Q: What surface does this nanobody cover on its target, a cupin domain-containing protein from the Terrabacteria group?
Target sequence: MLDELDAVAAAPDHHIVLFEDDRVRVLETLIRPGEETAVHTHVWSGVLYVIGWSACIRTDEHGTVMMDSVRDGVSPAPGTAIAAAPIPPHALRNVGTQDIHLILTEFKT
Starting nanobody: QLQLVESGGGLVQAGGSMRLSCAASRNIADLQAGWHRQAPGKQRELVAKIKDDKTDYADSVKGRFTISRDNTKNTVYLQMNSLKVEDTAVYYCAAFDFALFETYWGQGTQVTVSS

A: It covers a largely hydrophobic patch of strands and loops, including target L48, W53, M66, M67 and V74, along with the charged R58 and a helix carrying R71 and D72. The binder's CDR3 loop supplies most of the contacts, helped by Q32 in CDR1, K49 in CDR2, and framework residues H36 and W105. All structures and outcomes here are a model's predictions, plausible but untested by experiment.

Q: Call the best design at each point the template. How does the swap F101H, in CDR3, fare against it?

A: It is predicted to impair binding severely. F101 rests against target L48, W53 and R58, and its backbone hydrogen-bonds to R58. With histidine, the binder has no reliable placement. A smaller, more polar ring probably suits these greasy neighbours poorly.

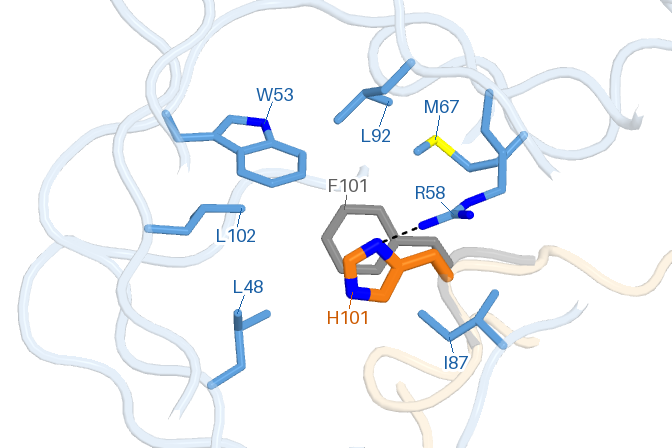
F101H beside target L48, W53 and R58, with the old side chain gray, the new one orange and target residues blue. Each close-up shows one of several predicted models, with close polar atoms joined by dashes; a bond that most other predictions lack is treated as absent in the text.

Q: What about Q32G, in CDR1?

A: This mutant underperforms badly in silico. Q32 hydrogen-bonds to the backbone of target D72 and G73, and with glycine the pose becomes uncertain. Glycine has no side chain to make those bonds and may also loosen the loop.

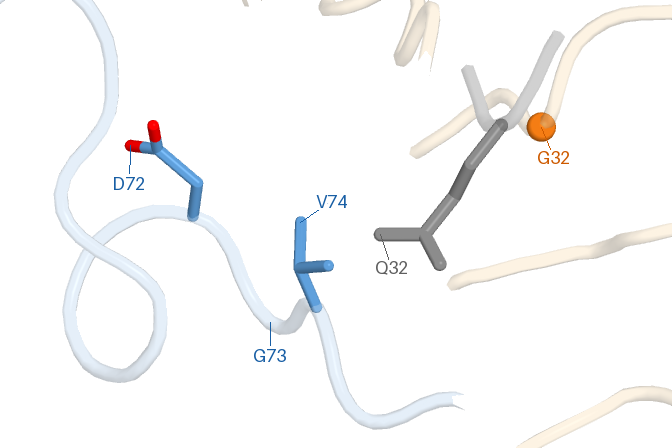
Q32G near target D72, G73 and V74.

Q: And T103R, in CDR3?

A: The predicted effect is strongly negative. T103 pairs backbone to backbone with target M66, and both touches and hydrogen-bonds to D72. No dependable complex emerges with arginine. Its charge could complement D72, but it is probably too long for threonine's place.

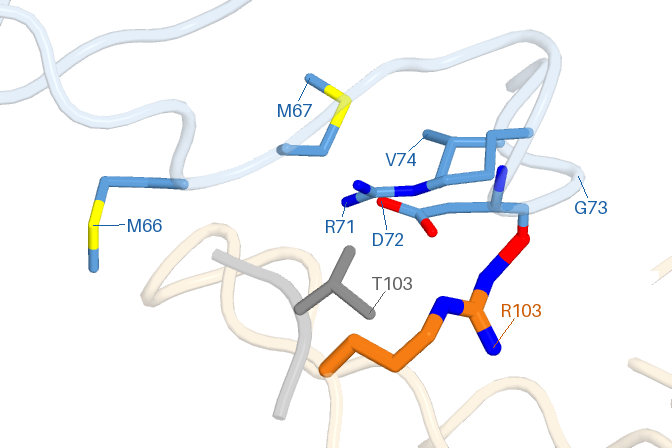
T103R with target M66, M67 and D72.

Q: What does L100I do in the same loop?

A: The predicted effect is neutral, so leucine stays. L100 lies against target A85 and makes a backbone hydrogen bond to R58. Isoleucine only grazes target R58, A85, P86 and I87, and binder F101 loses its backbone bond to R58. These losses don't explain the unchanged outcome.

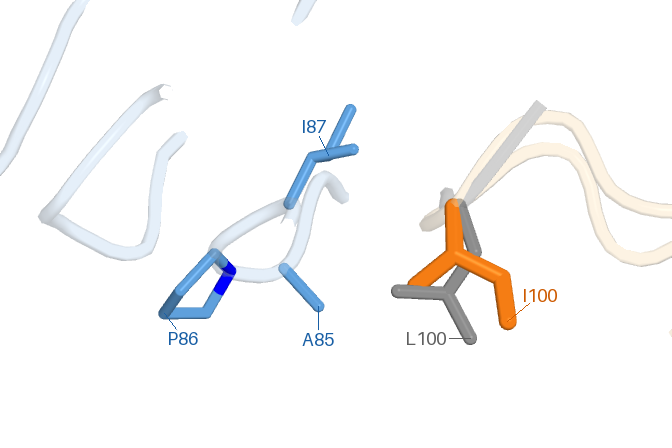
L100I next to target A85, P86 and I87.

Q: How does F101D compare?

A: It underperforms by a wide margin in silico. The ring that meets target L48, W53 and R58 is gone, and the binder cannot be placed with confidence. Although R58 is positive, burying a carboxylate among hydrophobic side chains is likely to be costly.

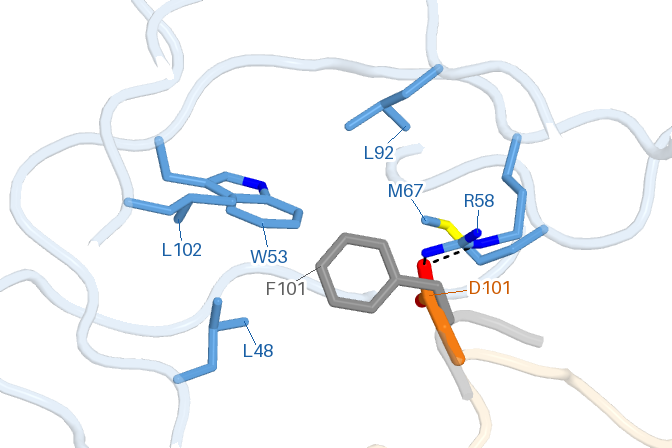
F101D among target L48, W53 and R58.

Q: Suppose the CDR3 swaps F96Y and F101Y come together?

A: The pair is predicted to impair binding greatly. F96 sits on target M67 and V74, and F101 on L48, W53 and R58, whereas the mutant has no trustworthy pose. The added hydroxyls may lack partners on this surface, but the blame cannot be assigned to either swap.

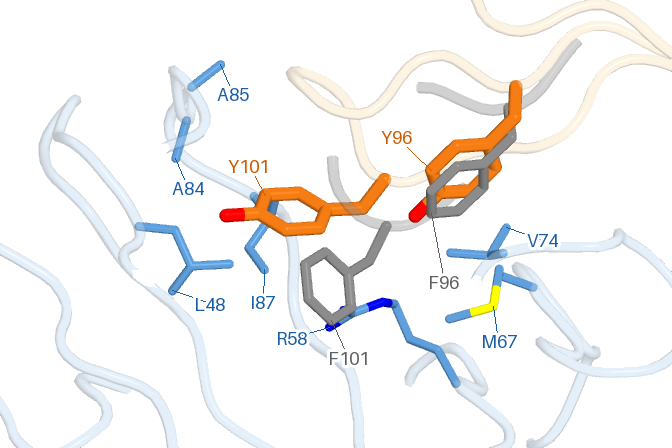
F96Y and F101Y with target L48, R58, M67 and V74.

Q: What happens with F101W?

A: It is predicted to improve binding, and this mutant becomes the template. Tryptophan keeps the contacts with target L48, W53 and R58, including the backbone hydrogen bond, and also reaches target M67, I87, L92 and L102. The larger ring system appears to fill a hydrophobic pocket that phenylalanine only partly occupies.

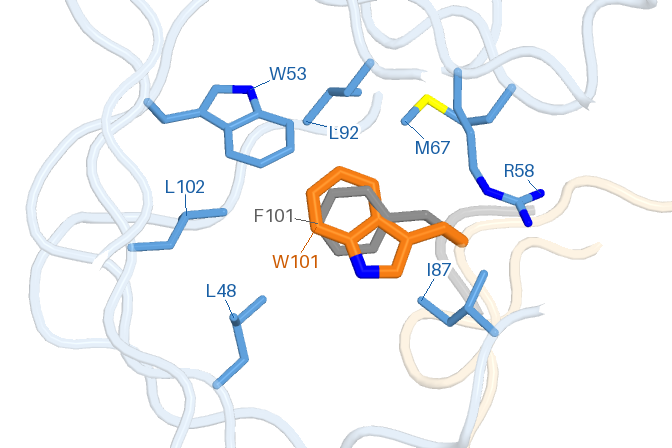
F101W amid target L48, W53, M67, I87, L92 and L102.

Q: On that template, what comes of L100I with T103R?

A: The mutant underperforms heavily in silico. Isoleucine merely brushes target R58 and A85, where leucine packs against A85. Arginine still touches target D72 and bonds to its backbone, but threonine's backbone pairing with M66 disappears. Binder Q32 also loses its bond to D72, and W101 loses target L48 and L102. Given the earlier single swaps, T103R is the likelier cause.

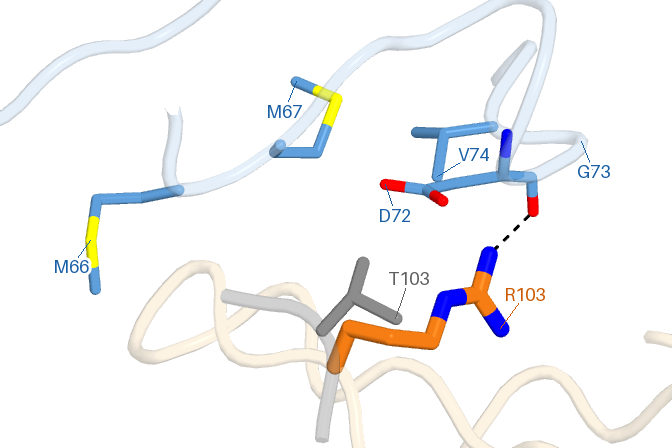
T103R beside target M66, D72 and G73.

Q: What about Q32W together with E102M, in CDR3?

A: Predicted binding is essentially unchanged, and neither swap is kept. Tryptophan gives up glutamine's bonds to target D72 and G73 and only skims G73 and S75. Methionine rests on target M66 as glutamate does, while binder L100 gains a backbone bond to R58. Gains and losses may cancel, and the Q32 bonds seem dispensable in this combination.

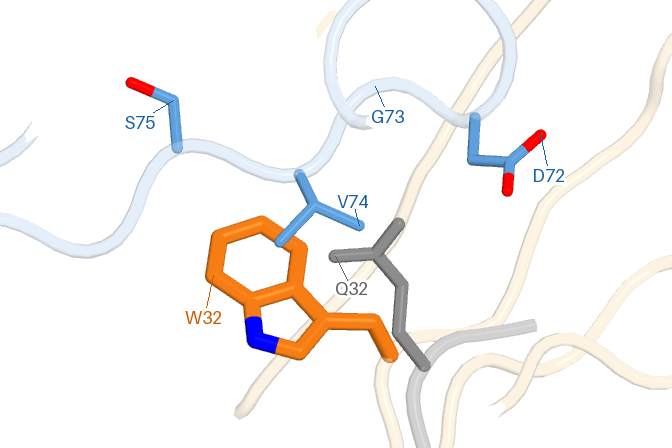
Q32W near target D72, G73 and S75.

Q: How does T103K fare?

A: Its predicted effect is sharply negative. Threonine's hydrogen bonds to target M66 and D72 give way to an unresolved pose. As with arginine, a long cationic side chain seems a poor fit, even beside an aspartate.

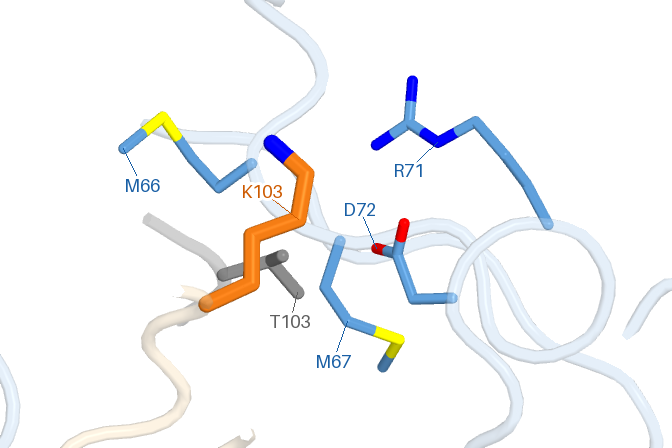
T103K with target M66, R71 and D72.

Q: And F98V with W101Q, both in CDR3?

A: This mutant underperforms in silico. F98 covers target V74, P76 and I82, while valine reaches only I82. Glutamine hydrogen-bonds to target R58 and touches R58 and I87, but leaves the rest of tryptophan's pocket. Both swaps shed hydrophobic contact, so either could be responsible.

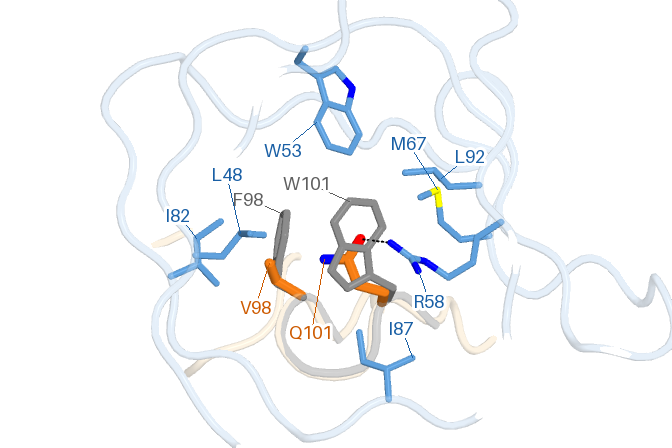
F98V and W101Q among target W53, R58, I82 and I87.

Q: What does E102R plus T103V do?

A: It is predicted to impair binding markedly. In the template, E102 leans on target M66 and T103 bonds to M66 and D72; the mutant finds no convincing placement. Valine resembles threonine in shape but lacks its hydroxyl, which may matter beside D72, though this pair cannot separate the swaps.

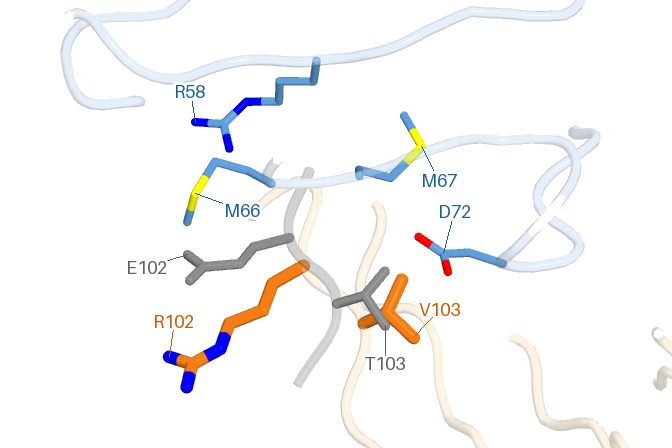
E102R and T103V near target R58, M66 and D72.

Q: What about E102F alone?

A: The predicted effect is negative. Phenylalanine contacts target M66 just as glutamate does, so the ring finds no new partner, and binder Q32 loses its bond to the D72 backbone. The bulk may shift the binder a little, but the contacts explain the result only partly.

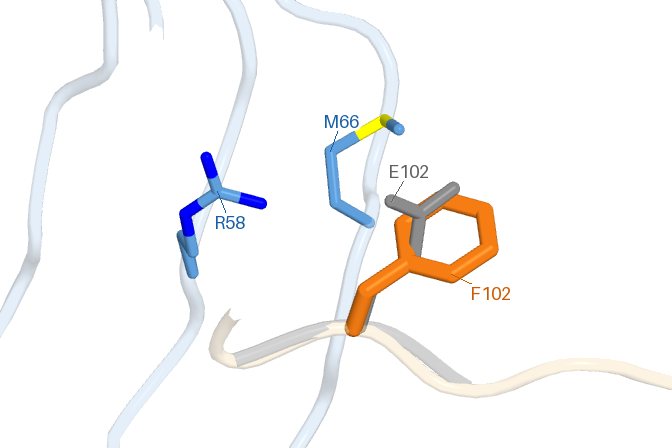
E102F beside target R58 and M66.

Q: How do D97E and E102R, both in CDR3, do together?

A: They outperform the template by a wide margin in silico, and both are carried forward. Binder position 97 has no lasting target contact before or after, and R102 lies on target M66 as glutamate does. Binder L100 gains a backbone bond to R58, but that also appears in the neutral Q32W and E102M mutant, so the contacts don't account for so large a gain. The loop's shape may benefit, and neither swap can take sole credit. Since arginine is accepted here, T103V looks the likelier problem in the earlier pair.

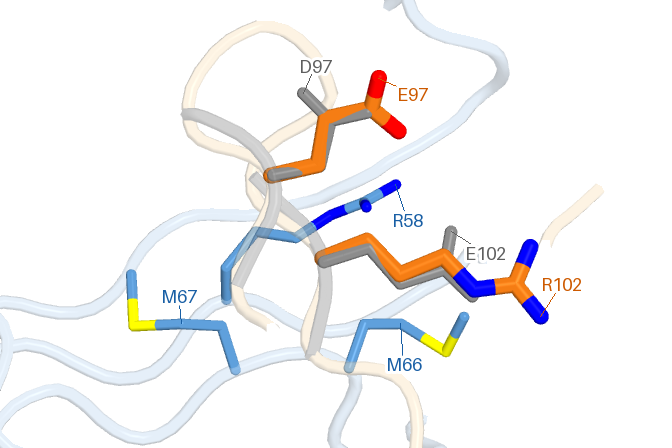
D97E and E102R with target R58, M66 and M67.

Q: What is the effect of F96V?

A: The predicted effect is positive, and the swap joins the template. Phenylalanine touches target M67 and V74, while valine keeps only V74. Lost contact doesn't itself explain an improvement. Perhaps a smaller side chain eases crowding around M67, which binder W101 also touches.

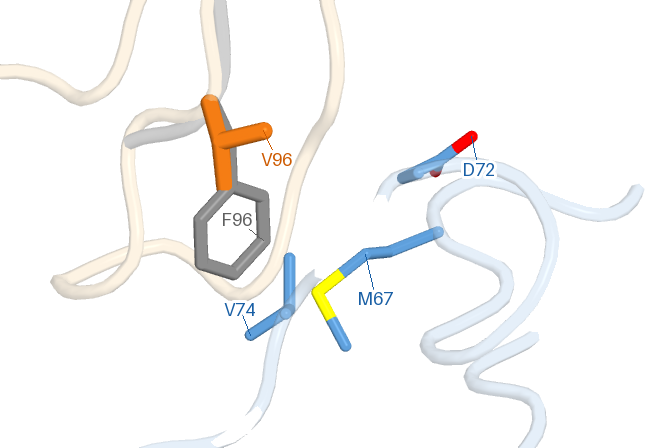
F96V next to target M67, D72 and V74.

Q: And R102K?

A: It performs on a par with the template in silico, so arginine stays. Both side chains lie against target M66, and both are long, flexible and positive, which suggests that arginine's particular head group is not required.

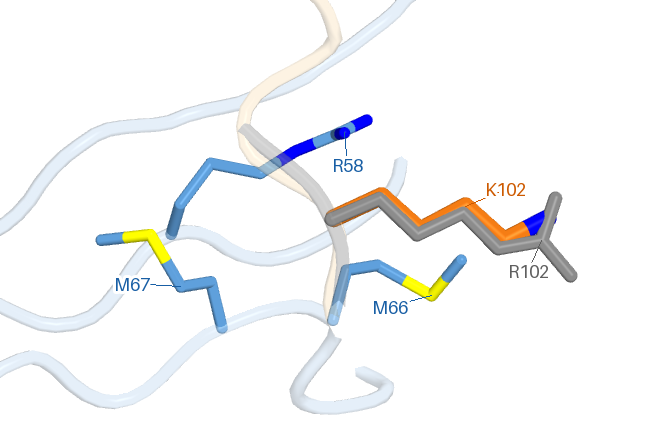
R102K near target R58, M66 and M67.

Q: How does W101Y compare?

A: It is predicted to impair binding severely. Tyrosine retains the backbone bond to target R58 but none of tryptophan's packing in the pocket, and binder F98 loses target L48 and W53. Being aromatic is apparently not enough: the smaller ring with its polar tip seems unable to settle there.

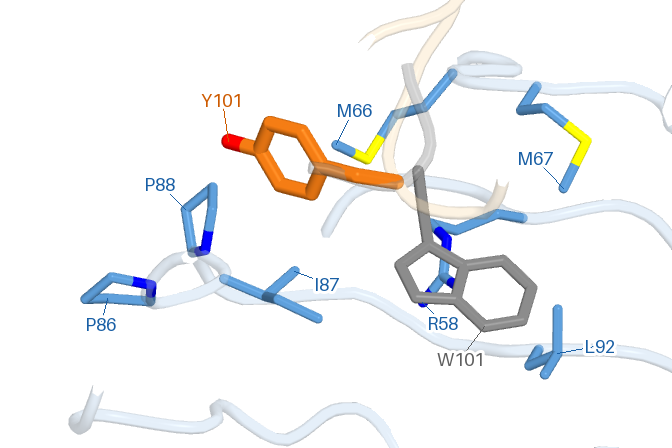
W101Y with target R58, M67, I87 and L92.

Q: Which design comes out best overall?

A: The template carrying F96V, D97E, F101W and E102R, which far outperforms the starting nanobody in silico and has a confidently modelled interface.
Its sequence: QLQLVESGGGLVQAGGSMRLSCAASRNIADLQAGWHRQAPGKQRELVAKIKDDKTDYADSVKGRFTISRDNTKNTVYLQMNSLKVEDTAVYYCAAVEFALWRTYWGQGTQVTVSS

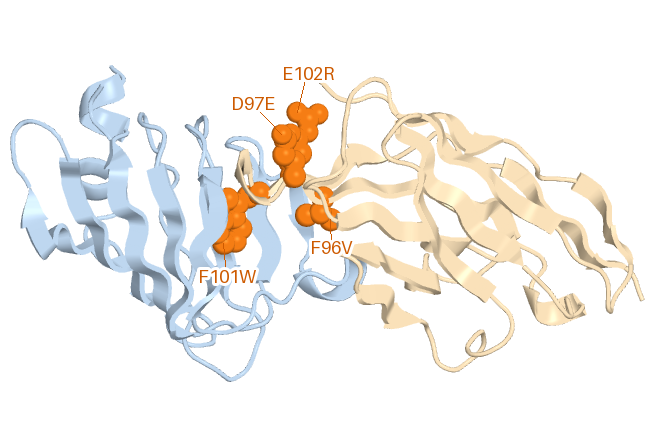
The final complex, with the target pale blue, the binder pale orange and the side chains changed by F96V, D97E, F101W and E102R as orange spheres.

Q: So what does this target want from a binder?

A: The predictions favor a CDR3 that combines hydrophobic packing with backbone hydrogen bonds. Binder position 101 does best with tryptophan, in the pocket formed by target L48, W53, R58, M67, I87, L92 and L102. Position 103 favors threonine, small and able to bond to target D72 while its backbone pairs with M66.

Around these, binder F98 adds hydrophobic cover, A99 and L100 make backbone bonds to target A85 and R58, and a compact valine suits position 96. At binder 102, arginine or lysine does well alongside E97. Outside CDR3, binder Q32, H36, K49 and W105 hold the target stretch from R71 to G73.

The predictions argue against histidine, aspartate or tyrosine at binder 101, long positive side chains at 103, glycine at 32, phenylalanine at 102, and shrinking 98 and 101 together.